# Recognition of CutA by a Helical Minibinder

A tryptophan on a β-strand, close to a methionine and several glutamates, marks this site on the divalent-cation tolerance protein CutA from *Oligoflexus*. The site extends to the start of one helix and the end of another, with their adjoining loops. An 84-residue minibinder meets it with an N-terminal loop and two helices.

Target sequence: MISVLYVPCGNRDEAESISHKLIEEQLIACANIIPAADSLYMWEGMLEQTQESILLVKTSPEYRGRVMQRIEELHSYSCPCIIEWKIEAVNPAYSKWVHDSLKTEPKPETL

Starting binder: QPDYKLDFPGDNYAEASPTERVRVETIMQRLMERLRRMARYYAENGGRFTEEQEAAFEKTKAKLAELIAFMSEDDLAAVLEKIR

Backbone model:
């Protein structure tokens, strides 16, 4: 089983920067960036139409909470959108690859 | 949500990490784009804002000024060139 998180970012540079950090920290197996999406919403009395980059990250259910927290820390928005898509099924080889890509904290053994 | 974190861990942009610099640059770009969109709306709407819209325009300017104060003149010029 894997978790997929959907994260609109302020621009492509932000999506890339967050992706690099999460991969470096081995919190996600990979990221996909959709470089341009039109975002429409009402904000402070204005109908806003702006461009965002969509970050999609793949991780395990075990790491999901840490990934959400880390994205909140790195993101420029004070209230970012971080949505998990529940995955009903995934091919076993891909699921194994995702789990194998994530950090396992070593236990030092000294004798 | 298009509100932004303006609390930076360093004293200025020159001391910021690469990740923090990307965050500052992202916020600056988006605030400048918003001011342009609001100015265009104002011109097209008969030179009018509602009270809420006027407050939003002033807050957006104030946030941008806060980011500019975080930068030297040289750093600001470099960032403006980059996010053009």
């Amino acid at each position: 089983m894997i978790s997929v998180l959907y994260v609109p970012c302020g621009n492509r540079d932000e999506a890339e920067s967050i992706s690099h950090k999460l991969i470096e920290e081995q919190l996600i197996a990979c990221a996909n960036i959709i470089p341009a999406a039109d975002s429409l919403y009402m904000w402070e009395g204005m109908l806003e139409q702006t461009q965002e980059s969509i970050l999609l990250v793949k991780t395990s259910p075990e790491y999901r909470g840490r990934v959400m927290q880390r994205i909140e820390e790195l993101h420029s928005y004070s209230c970012p959108c971080i949505i998990e898509w529940k995955i009903e099924a995934v091919n076993p080889a891909y699921s194994k690859w995702v789990h194998d890509s994530l950090k396992t904290e070593p236990k030092p053994e000294t004798l | 949500q298009p509100d932004y974190k303006l609390d930076f861990p360093g004293d200025n942009y020159a001391e910021a990490s690469p990740t923090e610099r990307v965050r500052v640059e992202t916020i600056m770009q988006r605030l400048m784009e918003r001011l342009r969109r609001m100015a265009r709306y104002y011109a097209e709407n008969g030179g009018r804002f509602t009270e809420e819209q006027e407050a939003a325009f002033e807050k957006t300017k104030a946030k941008l000024a806060e980011l500019i104060a975080f930068m030297s003149e040289d750093d600001l010029a470099a960032v403006l060139e980059k996010i053009r």

All structures and outcomes here come from computation, not from laboratory assays.

Initially, the binder's loop runs alongside CutA's Ser76, Tyr77 and Ser78. Binder helix 1 crosses from the target's Asp13 and Asn11 to its Glu48 and Met46, while helix 2 meets the target's turn at Glu44 and Gly45, just past Trp43. Each mutant is built from and compared with the incumbent, the best design so far. All mutations are in the binder.

## The N-terminus and the patch around CutA's Met46

The mutant p.Gln1Phe/p.Arg23Tyr/p.Thr26Gln is predicted to impair binding severely. Phe1 gains contact with CutA's Trp43 and Cys79, and Tyr23 rests against the target's Ser76 as arginine did. Gln26, in helix 1, still hydrogen-bonds to CutA's Asn11 but loses threonine's close fit against Gly10, Asn11 and Glu14. That loss may outweigh the terminal gain.

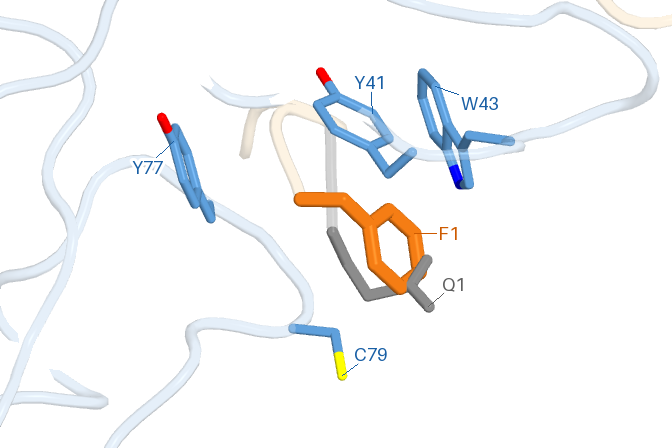
The p.Gln1Phe mutation near CutA's Trp43 and Cys79, with the old side chain gray, the new one orange and target residues blue. Dashes in these pictures mark polar contacts in a single prediction; the description keeps to bonds found in a majority of the models.

With p.Gln1Gly/p.Tyr41Phe/p.Glu52Met, the prediction is improved binding. Gly1 gives up only marginal contacts, and Phe41 still lies against CutA's Met46, without needing a hydroxyl. In helix 2, Met52 loses a hydrogen bond to the target's Gly45 backbone but stays against Glu44. Removing a negative charge beside that glutamate plausibly helps, though no mutation is tested alone. This mutant becomes the incumbent.

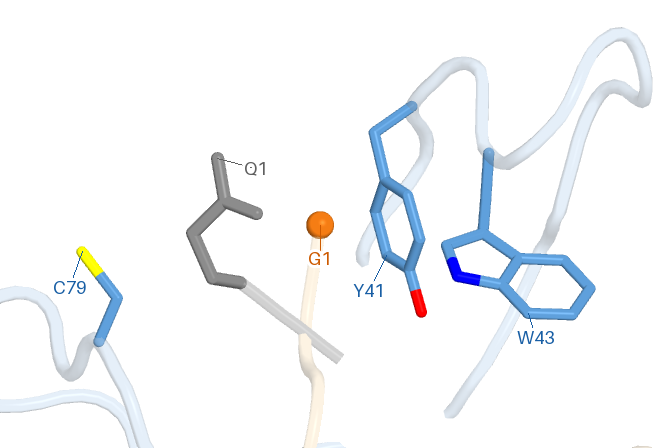
The p.Gln1Gly mutation, with CutA's Tyr41, Trp43 and Cys79.

The combination p.Met38Phe/p.Phe41Val/p.Met52Tyr is expected to reduce affinity. Phe38 preserves methionine's contacts with CutA's Trp43 and Met46, but the short Val41 no longer reaches Met46, and Tyr52 only grazes the target's Glu44. Thinner coverage of this patch is a likely cause.

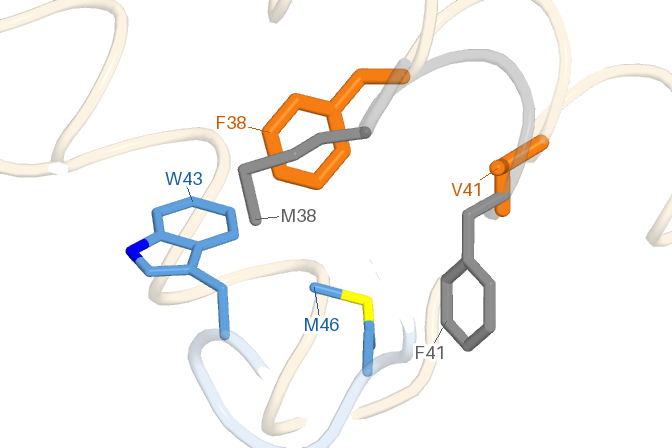
The p.Met38Phe/p.Phe41Val mutations, with CutA's Trp43 and Met46.

## CutA's helix end and the binder's arginine stripe

Introducing p.Lys5Tyr/p.Val22Tyr is predicted to destabilize the complex greatly. The binder's Lys5 donates hydrogen bonds to the backbone of CutA's Glu72, Glu73 and His75, where a helix ends and exposed carbonyls suit a positive charge. Tyr5 loses these and the backbone pairing with the target's Ser76. Tyr22 retains contact with CutA's Ser17 but not Asp13, so both mutations may contribute.

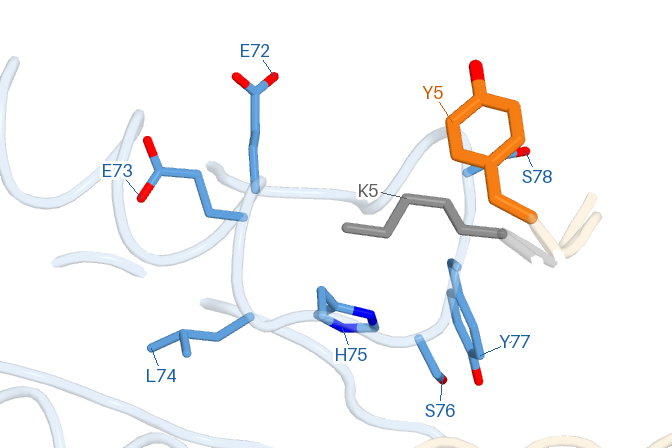
The p.Lys5Tyr mutation beside CutA's segment from Glu72 to Ser78.

For p.Arg30Thr/p.Arg34His/p.Arg37Asn, a large reduction in affinity is expected. These arginines line one face of helix 1. In the incumbent, Arg30 hydrogen-bonds to CutA's Thr50 and the backbone of Gly10 and Gln51, while Arg34 and Arg37 form salt bridges with the target's Glu48. The mutant cannot be placed reliably, so its contacts are unknown, but its side chains have less reach and little or no charge.

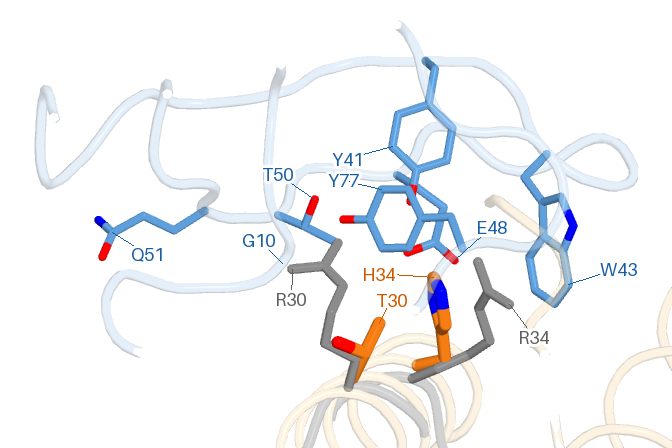
The p.Arg30Thr/p.Arg34His mutations, with CutA's Gly10, Trp43, Glu48 and Thr50.

The pair p.Lys5Ser/p.Ile27Leu is predicted to impair binding sharply. Ser5 makes none of lysine's bonds to the helix end, presumably because it is too short. Leu27 loses isoleucine's contact with CutA's Ser76, suggesting that branching matters even between side chains of equal size.

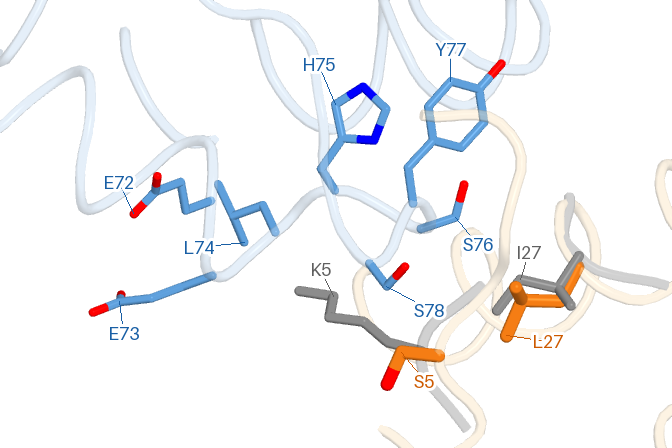
The p.Lys5Ser/p.Ile27Leu mutations, with CutA's Glu72 through Ser78.

Marked destabilization is predicted for p.Arg30Met/p.Arg34Ser. No dependable arrangement of the complex emerges, leaving only the old contacts as a guide. Methionine cannot donate Arg30's side-chain hydrogen bonds, and serine cannot replace Arg34's salt bridge to CutA's Glu48. The binder's remaining Arg37 appears unable to compensate.

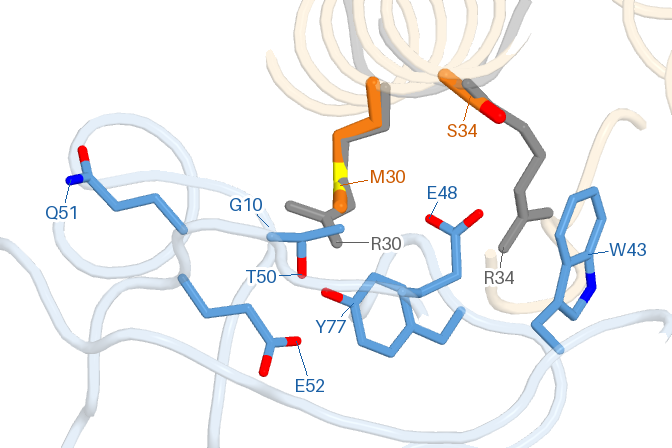
The p.Arg30Met/p.Arg34Ser mutations, with CutA's Gly10, Trp43, Glu48 and Gln51.

The mutant p.Lys5Pro/p.Arg23Gln/p.Gln53Arg is expected to reduce affinity greatly. Pro5, with neither an ammonium group nor a backbone NH, has no lasting contact with the target. Gln23 gains hydrogen bonds to the backbone of CutA's Glu73 and Leu74, and Arg53 keeps glutamine's contact with the target's Met46. These apparently fail to offset the losses, which include the bond from binder Thr26 to CutA's Asn11.

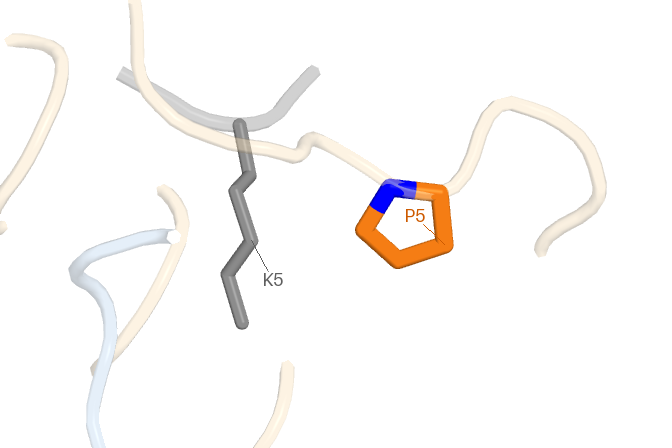
The p.Lys5Pro mutation, with the old binder superimposed on the new pose and no target residue near enough to draw.

## Around CutA's Trp43 and Glu44

The pair p.Asp3Glu/p.Lys63Glu is expected to enhance affinity. Glu3 keeps the loop's backbone pairing with CutA's Ser78 and adds hydrogen bonds to that serine and to Trp43. Its extra methylene may supply useful reach, although it also brings the carboxylate near the target's Glu44. Binder position 63 has no persistent contact before or after, so contacts cannot explain any part it plays. Both mutations pass into the new incumbent.

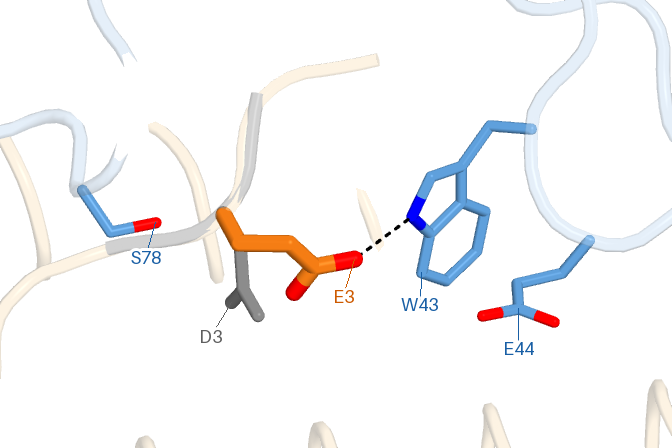
The p.Asp3Glu mutation, with CutA's Trp43, Glu44 and Ser78.

With p.Tyr4Phe/p.Thr26Ala/p.Arg34Asp, binding is predicted to be severely impaired. Phe4 maintains contact with CutA's Tyr77, but Ala26 gives up threonine's packing and its hydrogen bond to the target's Asn11. Asp34 replaces a salt bridge to CutA's Glu48 with a probable repulsion and loses contact with Trp43. The helix 1 mutations are thus the likelier causes.

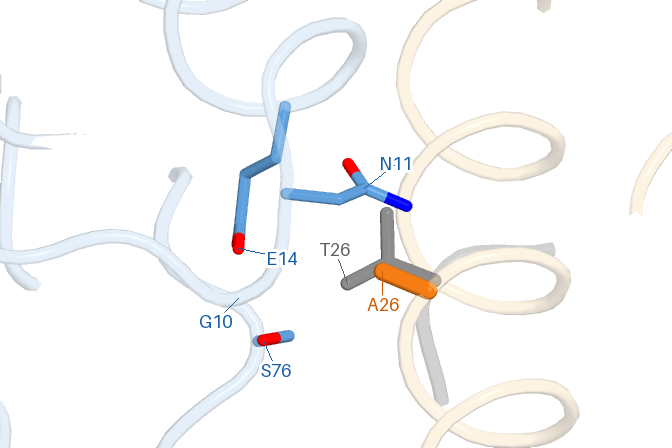
The p.Thr26Ala mutation, with CutA's Gly10, Asn11 and Glu14.

Introducing p.Glu3Gly/p.Ala56Gly is predicted to destabilize the complex. Gly3 retains the backbone pairing with CutA's Ser78 but loses the bond to Trp43. In helix 2, Gly56 lacks the methyl group that sits against the target's Trp43 and Glu44. Glycine may also loosen both loop and helix.

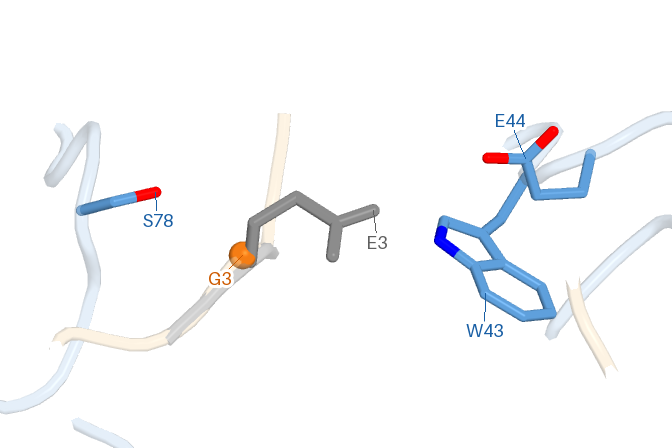
The p.Glu3Gly mutation near CutA's Trp43, Glu44 and Ser78.

Reduced affinity is expected from p.Glu3Gly/p.Leu6Ile/p.Met52Glu. Gly3 again forfeits the bond to CutA's Trp43, while binder position 6 remains out of regular contact. Glu52 only skims the target's Glu44, against which methionine rests, consistent with like charges avoiding each other.

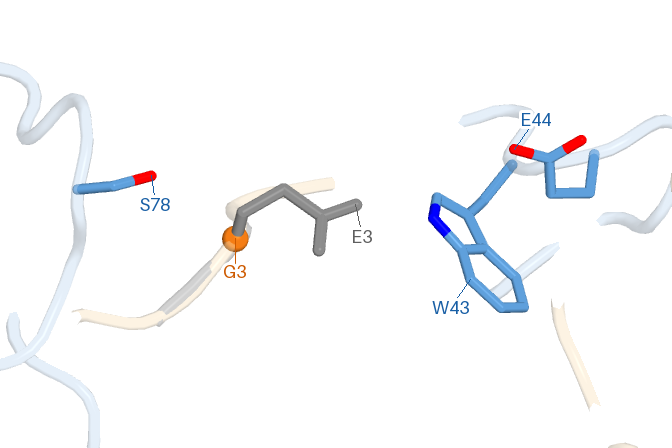
CutA's Trp43, Glu44 and Ser78 around the p.Glu3Gly mutation.

## The middle of helix 1 and the neighbouring loop

The mutant p.Arg30Leu/p.Phe41Leu is predicted to impair binding. Leu30 still touches CutA's Gly10, but loses arginine's hydrogen bonds and its contact with the target's Tyr77. Because Leu41 continues to meet CutA's Met46, the missing polar network is the more plausible explanation.

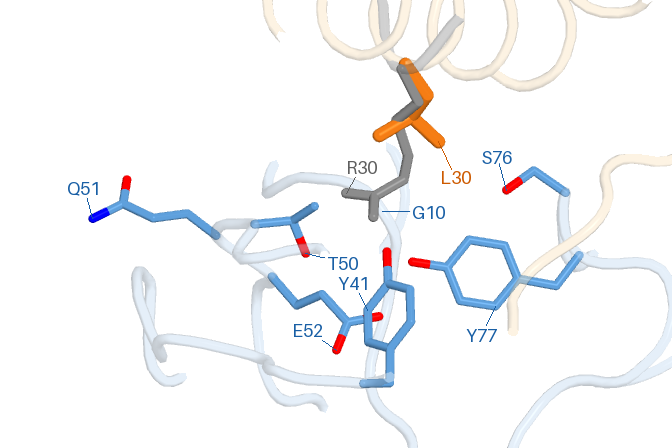
The p.Arg30Leu mutation, with CutA's Gly10, Thr50, Gln51 and Tyr77.

For p.Lys5Asn/p.Ala56Tyr, the prediction is a destabilized complex. Asn5 holds the backbone pairing with CutA's Ser76 but drops the bonds to the helix end. Tyr56 extends alanine's footprint to the target's Met46 and Glu48, hydrogen-bonding to the latter, while binder Glu3 and Arg34 both disengage from CutA's Trp43. The new contacts seem not to repay the lost ones.

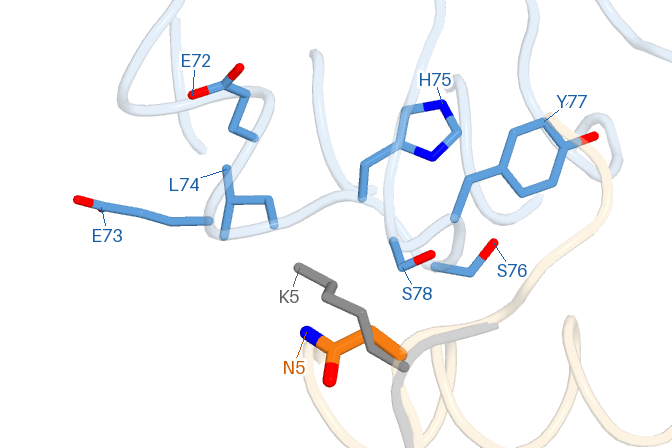
The p.Lys5Asn mutation beside CutA's Glu72 through Ser78.

The pair p.Glu3Asp/p.Arg30Gln is expected to reduce affinity sharply. Here Asp3 does bond to CutA's Trp43, so that bond does not strictly require glutamate's length. Gln30 keeps the link to the target's Gly10 but loses Thr50, Gln51 and Tyr77, suggesting that a neutral amide covers only part of arginine's role.

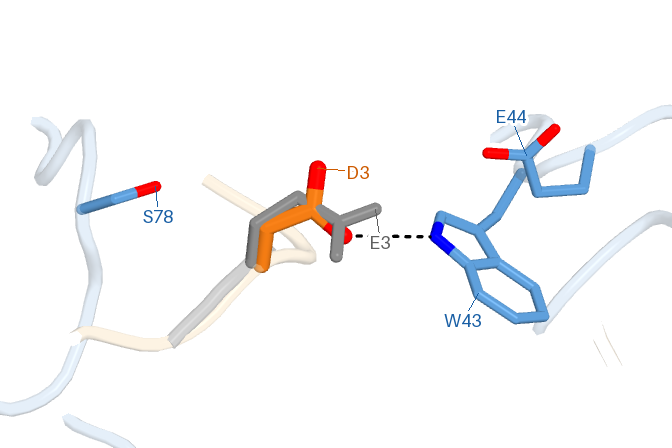
The p.Glu3Asp mutation, with CutA's Trp43, Glu44 and Ser78.

Combining p.Arg30Gln/p.Arg34Met is predicted to destabilize the complex greatly. Gln30 again engages only CutA's Gly10. Met34 lies against the target's Trp43, as arginine did, but cannot form a salt bridge with Glu48. Keeping that nonpolar contact without the charges appears insufficient.

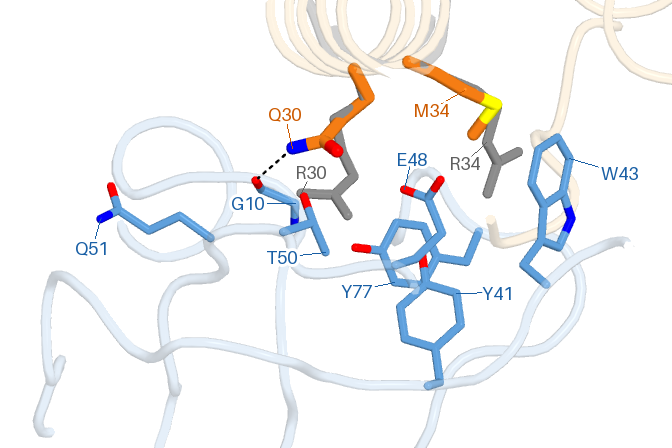
The p.Arg30Gln/p.Arg34Met mutations, with CutA's Gly10, Trp43 and Glu48.

Impaired binding is predicted for p.Thr19Leu/p.Arg23Met/p.Arg30Gly. Gly30 loses all of arginine's contacts, while Leu19 settles against CutA's Ser17 and Lys21, and Met23 adds contact with the target's Leu74. This new packing may cushion the loss, though contacts alone do not settle why the Gly30 and Leu30 mutants fare better than those carrying glutamine.

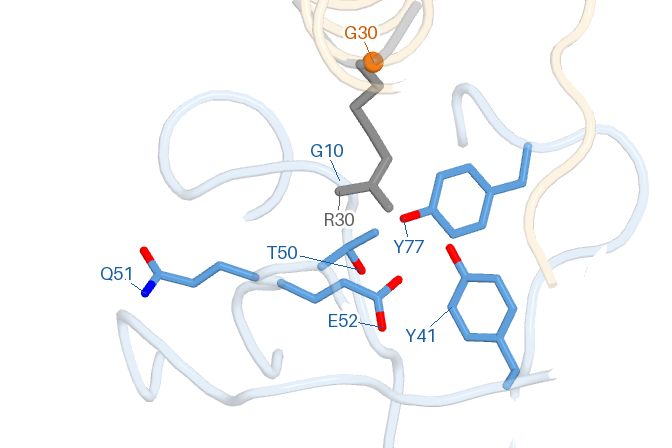
The p.Arg30Gly mutation, with CutA's Gly10, Thr50, Gln51 and Tyr77.

## The flanks of helix 1

The combination p.Arg37Lys/p.Met52Asn/p.Lys82Asn is expected to reduce affinity. Lys37 remains positive but bonds to the backbone of CutA's Gln49 instead of pairing with Glu48, hinting that arginine's shape matters alongside its charge. Asn52 scarcely reaches the target's Glu44, and Asn82, in helix 3, loses only a glancing contact with CutA's Asp13.

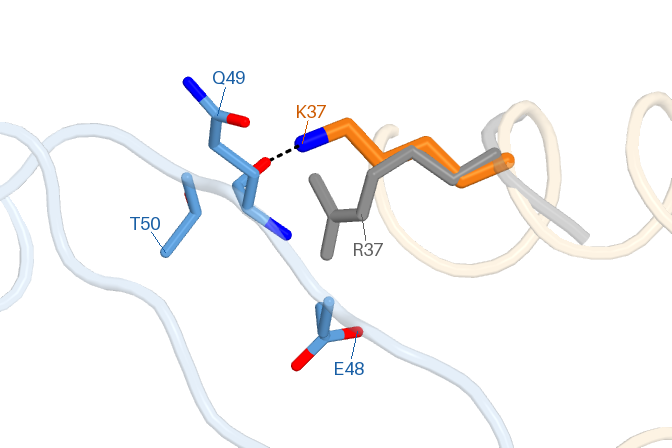
The p.Arg37Lys mutation, with CutA's Glu48, Gln49 and Thr50.

The mutant p.Lys5Gln/p.Val22Thr/p.Arg37Ser is predicted to impair binding. Gln5 partly imitates lysine, bonding to the backbone of CutA's Glu72, His75 and Ser76, but not Glu73. Thr22 preserves valine's contacts, whereas Ser37 loses the target's Glu48 altogether. Either missing positive charge could contribute.

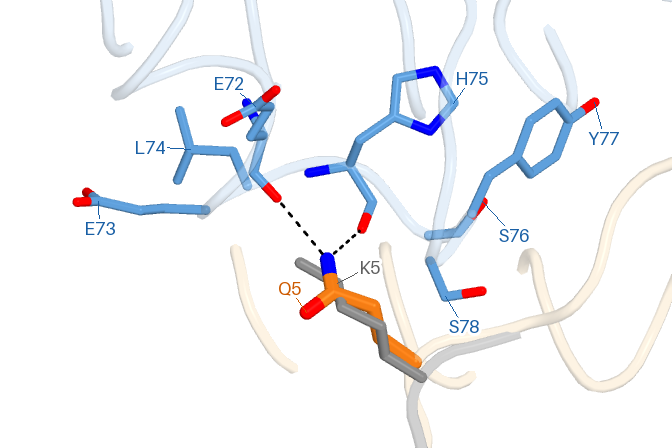
The p.Lys5Gln mutation beside CutA's segment from Glu72 to Ser78.

## The interface as a whole

The best design carries p.Gln1Gly/p.Asp3Glu/p.Tyr41Phe/p.Glu52Met/p.Lys63Glu. Together these mutations are predicted to improve binding over the start, and the interface is modelled with confidence.

Final binder: GPEYKLDFPGDNYAEASPTERVRVETIMQRLMERLRRMARFYAENGGRFTEMQEAAFEKTKAELAELIAFMSEDDLAAVLEKIR

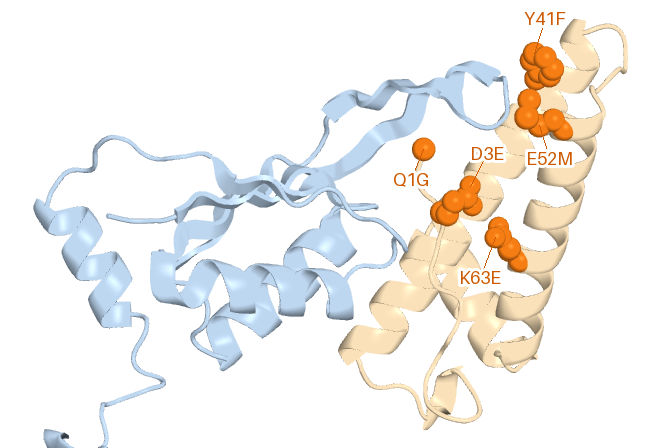
The final complex, with CutA pale blue, the binder pale orange and side chains that differ from the start as orange spheres.

The predictions favor long, positive side chains facing CutA's backbone carbonyls and its Glu48, although each position's role is inferred from combined mutations. Binder Lys5 caps the target's helix end. Mutants with asparagine or glutamine there keep the backbone pairing with CutA's Ser76 and suffer less than those with tyrosine, serine or proline. Binder Arg30 links the target's Gly10, Thr50 and Gln51, while Arg34 and Arg37 pair with its Glu48. Every mutant replacing this lysine or any of these arginines is expected to lose affinity.

Around these anchors, the favored binder has a compact, hydrogen-bonding Thr26 at CutA's Asn11, Ile27 against its Ser76, and Glu3 reaching its Trp43. Nonpolar side chains at binder positions 38, 41, 52 and 56 cover the target's Trp43, Glu44 and Met46. The predictions argue against acidic residues at binder positions 34 and 52, against trimming side chains until they lose their partners, and against trading established hydrogen bonds and salt bridges for extra packing elsewhere.